# Mutating a nanobody against ribosomal protein bS20

The target was bS20, a protein of the small subunit of the bacterial ribosome. The binder, a 114-residue nanobody, was modelled against a mostly helical site on it.

Target sequence: MPHNKSCKKRVKTNEVRRQRNAARGSRMRHTLRDSRTMVQGATEALGDEQLGQVQLTAALLDRMHSKGLIHRNKAARLKSRLVRQAAAAGKN

Starting nanobody sequence: QVQLVESGGGLVQAEGSLRLSCLVSGDISDNGFMGWYRQAPGKQREFVARILGSDATQYADSVRGRFTISKDNSKKTLYLQMGSLQPEDTAVYYCRLLGYGSYWGQGTQVTVSS

Folding the sequences together gives this model.
């Protein structure tokens, strides 16, 4: 266990950072899953509201990259795949 | 802030062609979806075409095969090439950018005479 004030402060600060980053990662994965489910379940081409949700997901991926929580290439690949799936939604 | 200005509308005979342009001022996100909508007199605004990224396009069934949407990022311009125009295509055509916000141009009139 930490024995001094500086050591205890560093442990608490690291734990707050870890919890914040875990929450951000969970939010990203939830949002991405929701958008993929919406796109994959579509029976016809996506309308404006559904495409707005796709764009909000893309914006979140950009923010996760800017915060250093995912690599630029991962953000780009996830956005590109989501947009392609959205464009194919509702097709035979 | 983003502003959209359409141009290229006018009067054209049936079976004719027109090219609409939409100049975007401001910073266009690569993730922004851009498209064309139209509103005929007495009708609701309807989707015509959209581009979801550099590779993905969508068209309303009524214009598929006749209209082509494209984008020139260096000129910050969205295009709609309209071919085989019919009187039913007569409408005000609106450019839209769907990104963090939703932005509309003021529209350009297209009139197709028989």
């Amino acid at each position: 266990m930490p024995h001094n004030k500086s050591c205890k402060k560093r442990v608490k600060t690291n734990e707050v950072r870890r919890q914040r980053n875990a929450a951000r990662g969970s939010r990203m994965r939830h949002t991405l899953r929701d958008s993929r489910t919406m796109v994959q379940g579509a029976t016809e081409a996506l309308g404006d509201e559904q495409l707005g949700q796709v764009q909000l997901t893309a914006a979140l991926l950009d923010r996760m990259h800017s915060k250093g929580l995912i690599h630029r290439n991962k953000a780009a690949r996830l956005k590109s795949r989501l947009v392609r799936q959205a464009a194919a939604a509702g097709k035979n | 802030q983003v502003q959209l200005v359409e141009s290229g509308g006018g009067l054209v005979q049936a079976e004719g062609s027109l090219r609409l342009s939409c100049l975007v001022s401001g910073d266009i996100s690569d993730n922004g979806f851009m498209g064309w909508y139209r509103q005929a007199p007495g009708k609701q605004r309807e989707f015509v075409a959209r581009i979801l990224g550099s590779d993905a396009t969508q068209y309303a069934d009524s214009v598929r095969g006749r209209f082509t949407i494209s984008k020139d990022n260096s000129k910050k311009t969205l295009y709609l090439q309209m071919g085989s125009l019919q009187p039913e295509d007569t409408a005000v055509y609106y450019c839209r950018l769907l990104g963090y916000g939703s932005y509309w141009g003021q529209g350009t009139q297209v009139t197709v005479s028989s």

Residues are numbered sequentially along each chain, not by an antibody scheme. The site spanned two stretches of the target, one bearing D48, L51, V54, Q55, A58 and D62, the other K79, S80, V83, R84 and A87. All structures and binding outcomes here were computed, with no measurement behind them. Each variant was compared with the parent sequence, meaning the best design up to that point.

1. L52G removed a CDR2 side chain that rested against target L51 and A87. Taken on its own, the mutation appeared to disfavor binding in the prediction, and it was dropped. The variant could not be placed reliably on the target, so the loss of hydrophobic packing is only a plausible explanation.

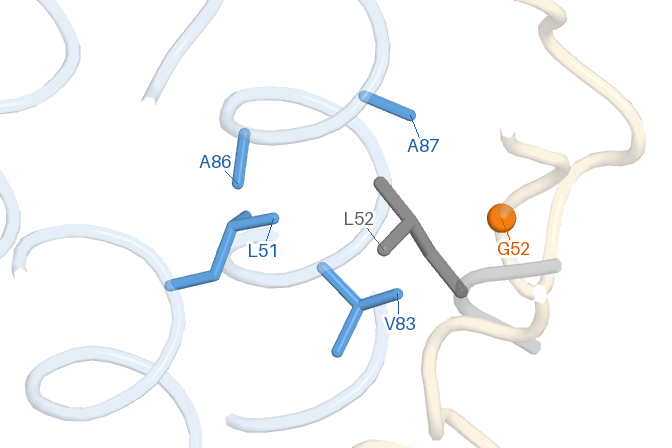
L52G beside target L51, V83, A86 and A87, with the old side chain in gray, the new residue in orange and target residues in blue. Only one of the repeated predictions is pictured each time, with dashes for its possible hydrogen bonds; the text goes by what most predictions agree on, which may be fewer bonds.

2. Q58M replaced a CDR2 glutamine that grazed target L46, L51, A86 and A87. The predicted verdict was destabilizing for binding, and glutamine stayed. No dependable model of the complex emerged. Methionine lacks the hydrogen-bonding amide of glutamine, which may have mattered here.

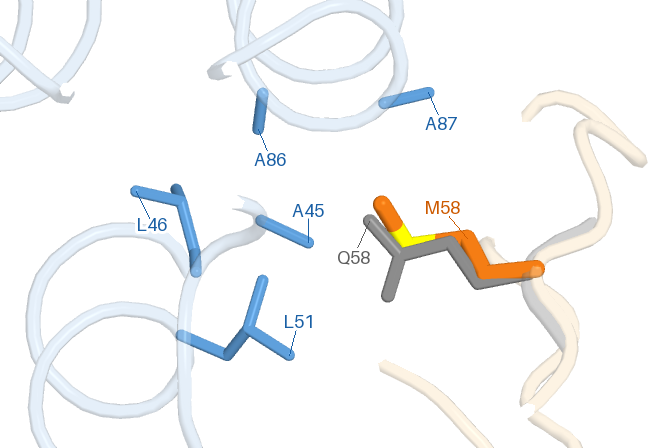
Q58M laid onto the earlier design's pose, with target A45, L46, L51, A86 and A87.

3. L52Y put an aromatic ring in place of the CDR2 leucine lying against target L51 and A87. With this mutation, affinity was expected to decrease, so leucine was retained. The binding geometry was uncertain, but a larger, more rigid side chain may have fitted the space poorly.

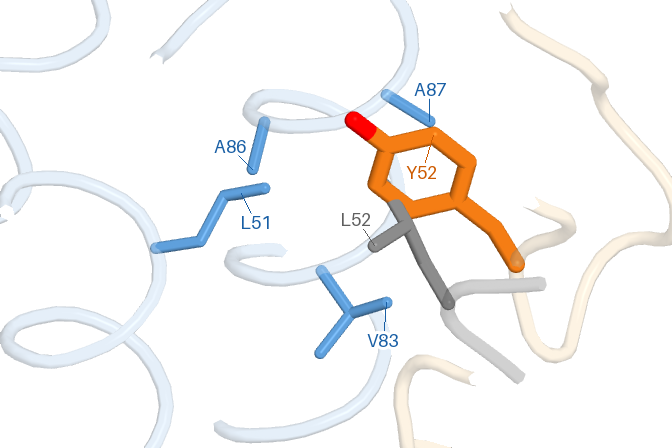
L52Y with target L51, V83, A86 and A87.

4. R96G removed the CDR3 arginine that formed a salt bridge with target D48. This change in the binder was predicted to weaken binding and was discarded. No trustworthy pose was obtained, although losing a positive partner for the aspartate is a reasonable explanation.

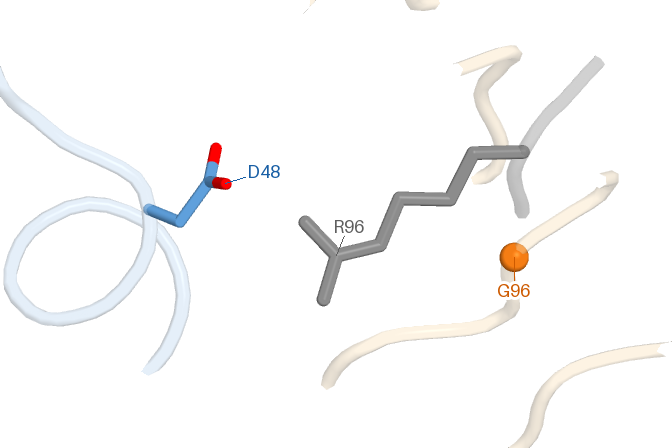
R96G with target D48.

5. L98E introduced a carboxylate where a CDR3 leucine touched target L51. As a result, predicted affinity was lost, and the parent sequence stood. The new contacts could not be assigned with confidence. Glutamate probably made a poor neighbor for both the nonpolar L51 and the acidic D48 of the target.

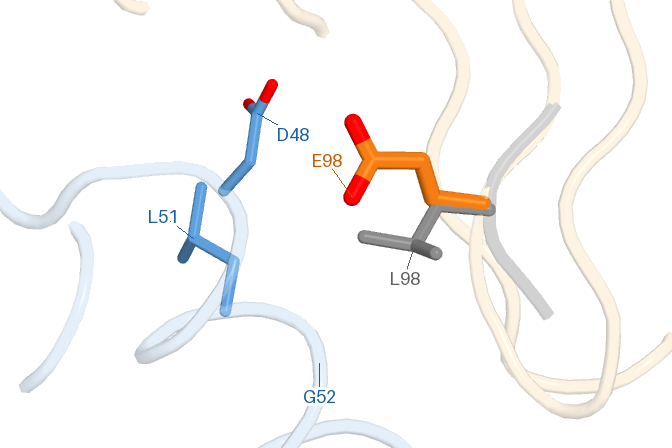
L98E laid onto the earlier design's pose, with target D48, L51 and G52.

6. S54F enlarged a CDR2 serine that had no consistent contact with the target. By itself, the mutation appeared to favor binding in the model, and it entered the parent sequence. The phenylalanine lay against target K79, S80 and V83. Its ring probably extended the interface by covering the valine and the hydrocarbon part of the lysine side chain.

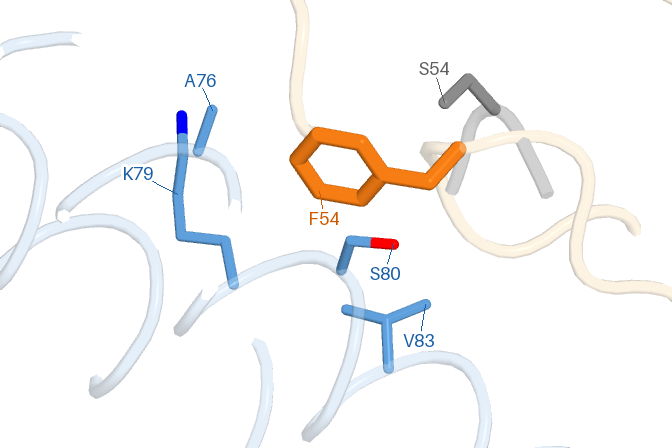
S54F with target A76, K79, S80 and V83, the old binder laid onto the new pose.

7. G32I added a branched side chain at a CDR1 position that only brushed target Q55. The computed verdict was strongly stabilizing for binding, and G32I was carried forward with S54F. Isoleucine still only brushed that glutamine, but binder Y37 gained packing against target D48, and binder R50 against target G47. Direct contact did not explain so large a gain; replacing a flexible glycine may have steadied the loop.

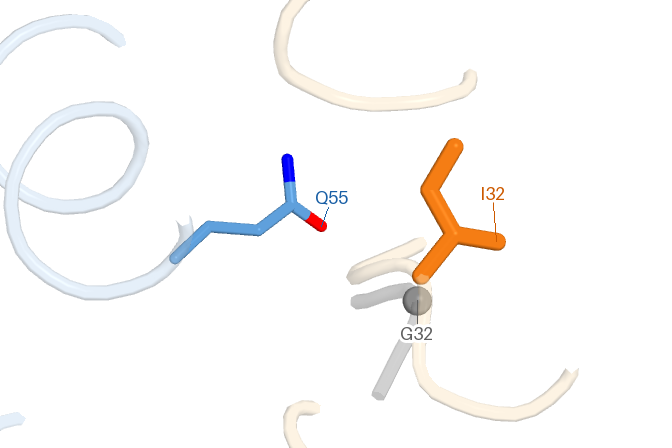
G32I with target Q55.

8. F54D replaced the CDR2 phenylalanine, which in this parent covered target K79, S80 and V83 and shared a backbone hydrogen bond with target R84. With aspartate there, affinity was expected to fall sharply, and the variant was rejected. The aspartate held no lasting contact, and binder Y37, R50 and A56 lost packing, although binder Q58 and R96 gained contacts. A short, charged side chain presumably could not replace the ring's nonpolar surface.

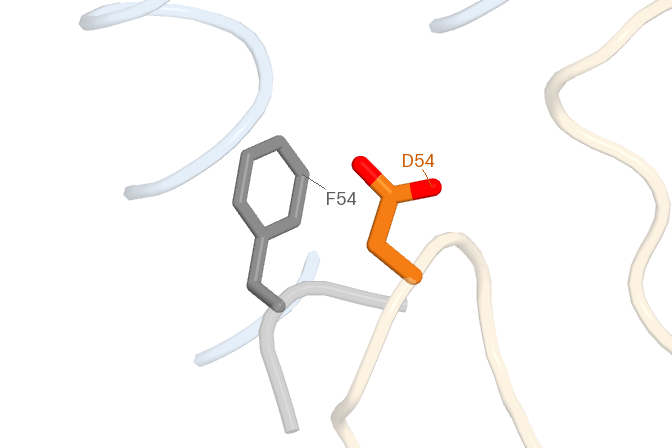
F54D, the old binder laid onto the new pose, with no target residue near enough to draw.

9. F54L exchanged the same ring, over target K79, S80 and V83, for a smaller aliphatic group. The mutation was predicted to weaken binding greatly, so phenylalanine remained. Leucine found no stable partner, and binder R50 and A56 again lost packing. Since serine, aspartate and leucine all failed to engage this patch, the reach and flat face of the ring seemed to matter beyond hydrophobicity alone.

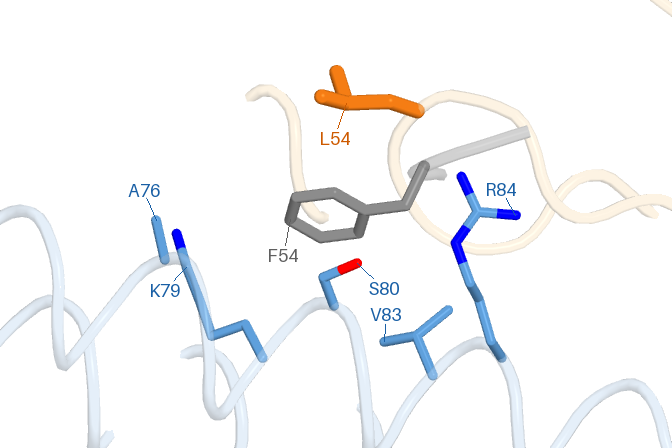
F54L with target A76, K79, S80, V83 and R84.

10. A56G deleted a CDR2 methyl group that sat against target V83 and R84. Predicted affinity declined as a result, and alanine was kept. Glycine made no persistent contact, while binder F54 lost its packing with target K79 and binder Q58 with target A87. The methyl group may have both filled a small space and restrained the loop.

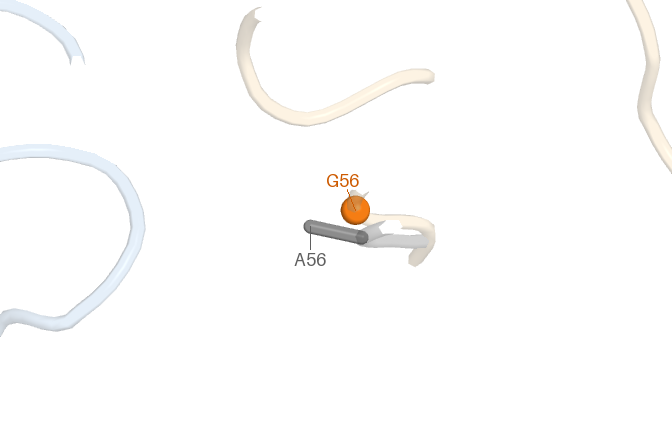
A56G, the old binder laid onto the new pose, with no target residue near enough to draw.

11. L52A shortened the CDR2 leucine that spanned target L51 and A87. Taken alone, it appeared to disfavor binding strongly in the prediction and was not kept. Alanine merely grazed target V83. Binder D30 and I32 gained backbone hydrogen bonds with target Q55, but these apparently could not offset the missing hydrophobic bulk.

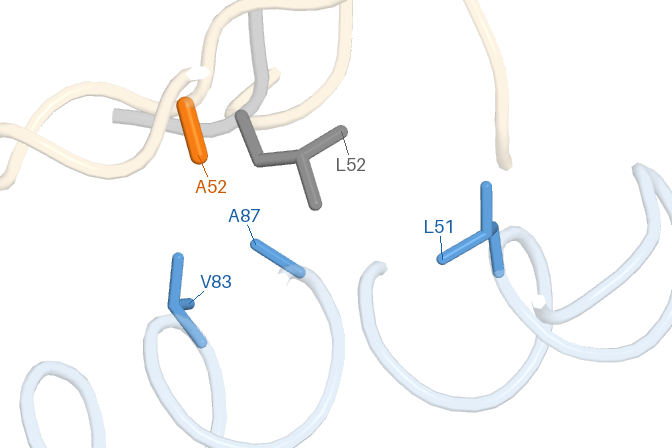
L52A with target L51, V83 and A87.

12. G53S altered a CDR2 glycine in light contact with target V83. The mutation was computed to be stabilizing for binding, and it joined G32I and S54F in the parent sequence. Serine touched the valine just as lightly, so the contacts offered no explanation. Reduced flexibility between binder L52 and F54 is one possibility.

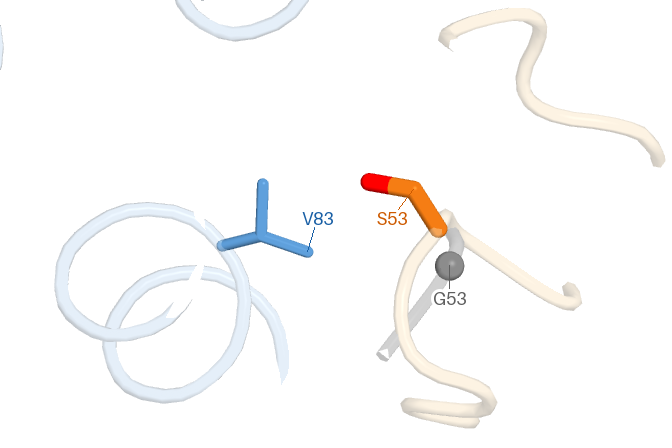
G53S with target V83.

13. Y100S trimmed a CDR3 tyrosine that had touched target A59 in the starting design but had no regular contact in the current parent. With serine in its place, affinity was expected to decrease, and tyrosine was retained. Serine gained a backbone hydrogen bond with target Q55, but binder N31 lost its contacts with target A58 and D62, and binder F33 with target V54. Binder D30 paired with target K79 while approaching the like-charged target D62. The cost may therefore have come indirectly, through CDR1.

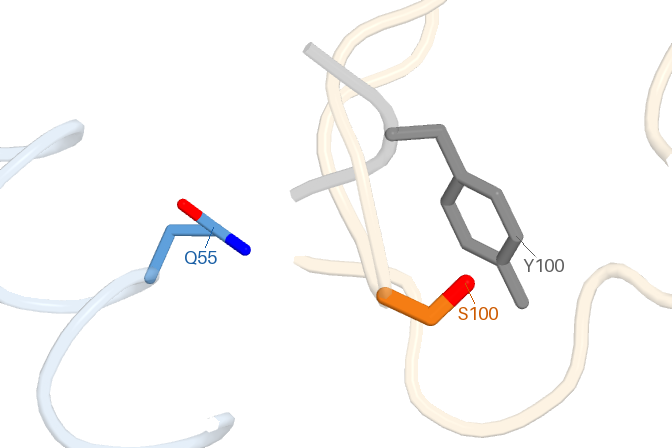
Y100S with target Q55, the old binder laid onto the new pose.

14. A56S added a hydroxyl to the CDR2 alanine, which by now only skimmed target V83, R84 and A87. This mutation in the binder weakened predicted binding and was set aside. Serine kept only a faint contact with target A87. Together with the glycine variant, this suggested a preference for a small nonpolar side chain.

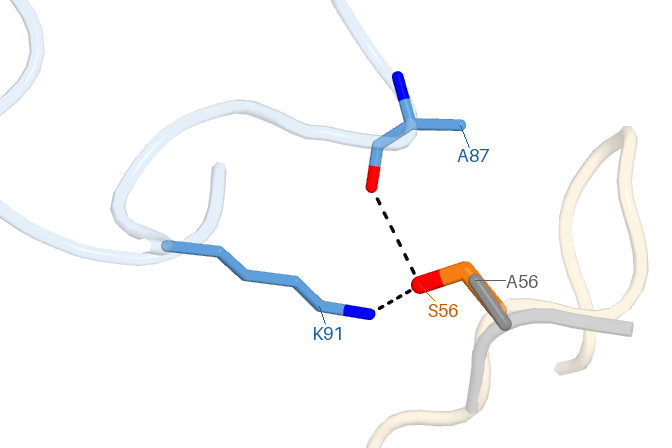
A56S with target A87 and K91, the old binder laid onto the new pose.

15. N31Y replaced a CDR1 asparagine that lay against target A58 and hydrogen-bonded to target D62. Much predicted affinity was lost as a result, and asparagine stayed. Tyrosine pressed against target D62 and K79, hydrogen-bonding to the lysine, and binder D55 gained a salt bridge with target R84. However, binder F33 lost packing with target L51, and binder R50 lost its contacts with target L46 and G47. The bulky ring probably won its new contacts at the expense of more valuable ones.

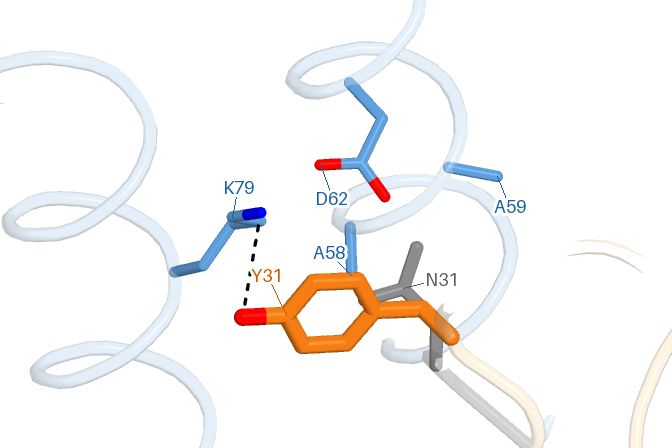
N31Y with target A58, A59, D62 and K79.

16. G99V placed a branched side chain at a CDR3 position in marginal contact with target Q55. On its own, it appeared to disfavor modelled binding and was dropped. The contact remained marginal, and binder R50 lost packing against target G47. These small changes gave no clear cause, though the loop may have needed a backbone shape that glycine adopts more easily.

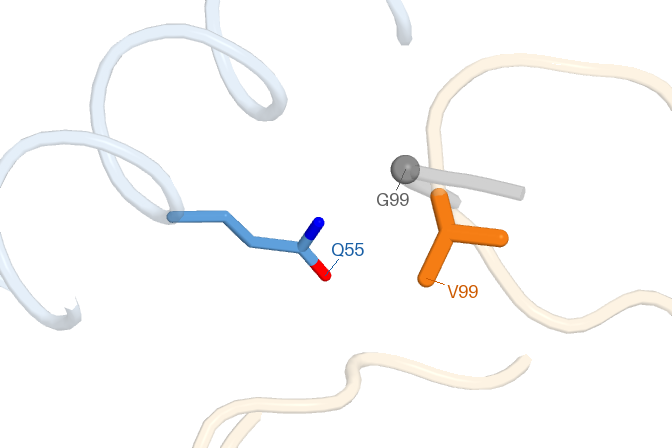
G99V with target Q55.

17. L52Q introduced a polar amide where the CDR2 leucine now nestled among target L51, V83 and A87. The predicted verdict was strongly destabilizing for binding, leaving the parent sequence unchanged. Glutamine still reached target L51 and A87, but the nanobody shifted. Binder N31 lost its hold on target A58 and D62, and binder F33 its backbone hydrogen bond with target Q55. An amide was probably ill suited to such nonpolar surroundings.

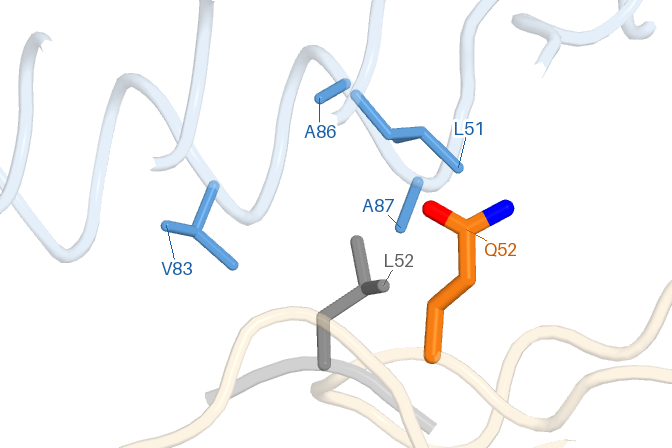
L52Q with target L51, V83, A86 and A87.

18. S53F put a large ring on the CDR2 position that lightly touched target V83. In this case, affinity was expected to drop steeply, and serine was kept. Phenylalanine reached target A58 and V83, but binder L52 lost packing with target L51, and binder R50 lost its contacts with target L46 and G47. The ring may have acted as a wedge where glycine and serine were small enough to fit.

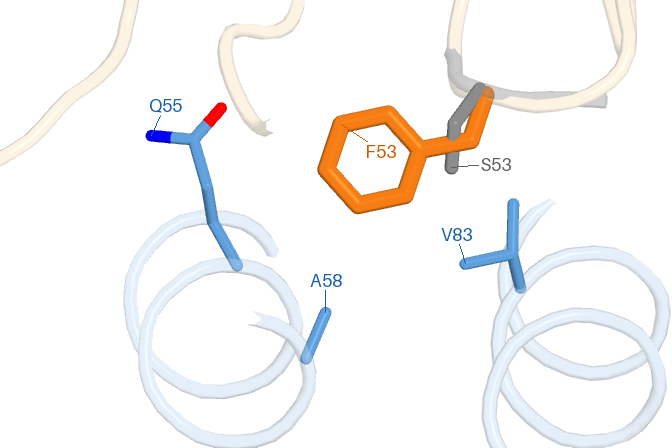
S53F with target Q55, A58 and V83.

19. F33Y added a hydroxyl to the CDR1 phenylalanine that contacted target L51, V54, Q55 and V83 and shared a backbone hydrogen bond with that glutamine. The mutation was predicted to weaken binding and was not adopted. Tyrosine retained only the contact with target L51, although binder G99 gained a backbone hydrogen bond with target Q55. The hydroxyl was probably difficult to accommodate on this largely nonpolar surface.

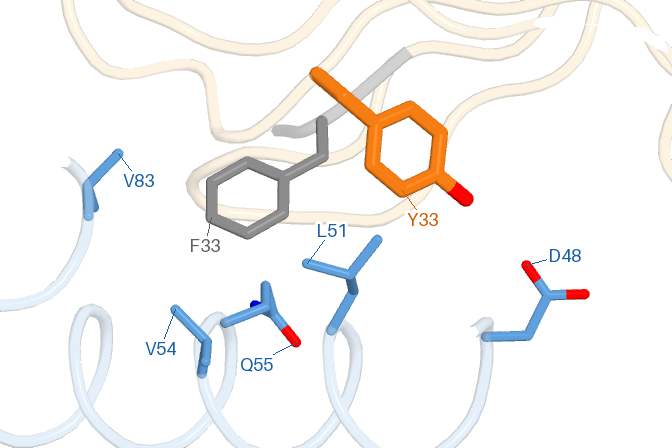
F33Y with target D48, L51, V54, Q55 and V83.

The best design carried G32I, G53S and S54F. It was predicted to bind far better than the starting nanobody, and its interface was modelled with moderate confidence.

Final nanobody sequence: QVQLVESGGGLVQAEGSLRLSCLVSGDISDNIFMGWYRQAPGKQREFVARILSFDATQYADSVRGRFTISKDNSKKTLYLQMGSLQPEDTAVYYCRLLGYGSYWGQGTQVTVSS

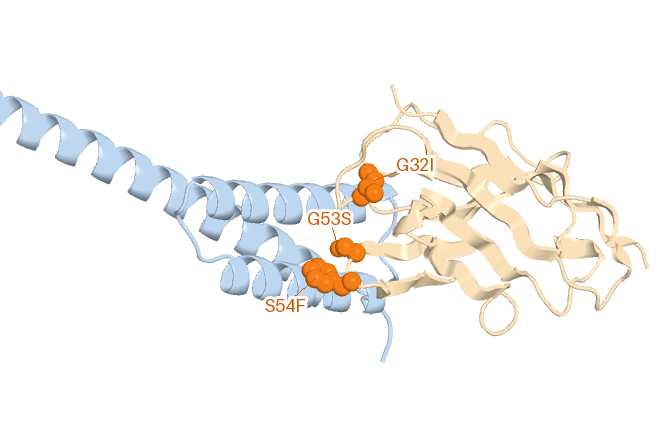
The whole final complex, with the target in pale blue, the binder in pale orange and the side chains that differ from the start as orange spheres.

The predictions favor a binder that covers target L51, V54, V83 and A87 with closely fitting nonpolar side chains. Binder F33 and L52 supplied this core, and leucine outperformed smaller, aromatic and polar replacements. Phenylalanine at binder position 54 extended the interface to target K79 and S80. Polar contacts flanked the core: binder R50 and R96 formed salt bridges with target D48, binder Y37 hydrogen-bonded to it, and binder L98 lay against it. Binder R50 and Q58 also hydrogen-bonded to the backbone of target L46, and binder N31 to target D62.

At binder positions with little direct contact, the predictions favor isoleucine at 32, serine at 53, alanine at 56, glycine at 99 and tyrosine at 100, possibly because of their effects on loop shape. They argue against added polarity at binder positions 33, 52 and 56, acidic residues at 54 and 98, and the loss of binder R96 or Q58. They also disfavor large rings at binder positions 31 and 53, where new contacts came with lost packing on target L51.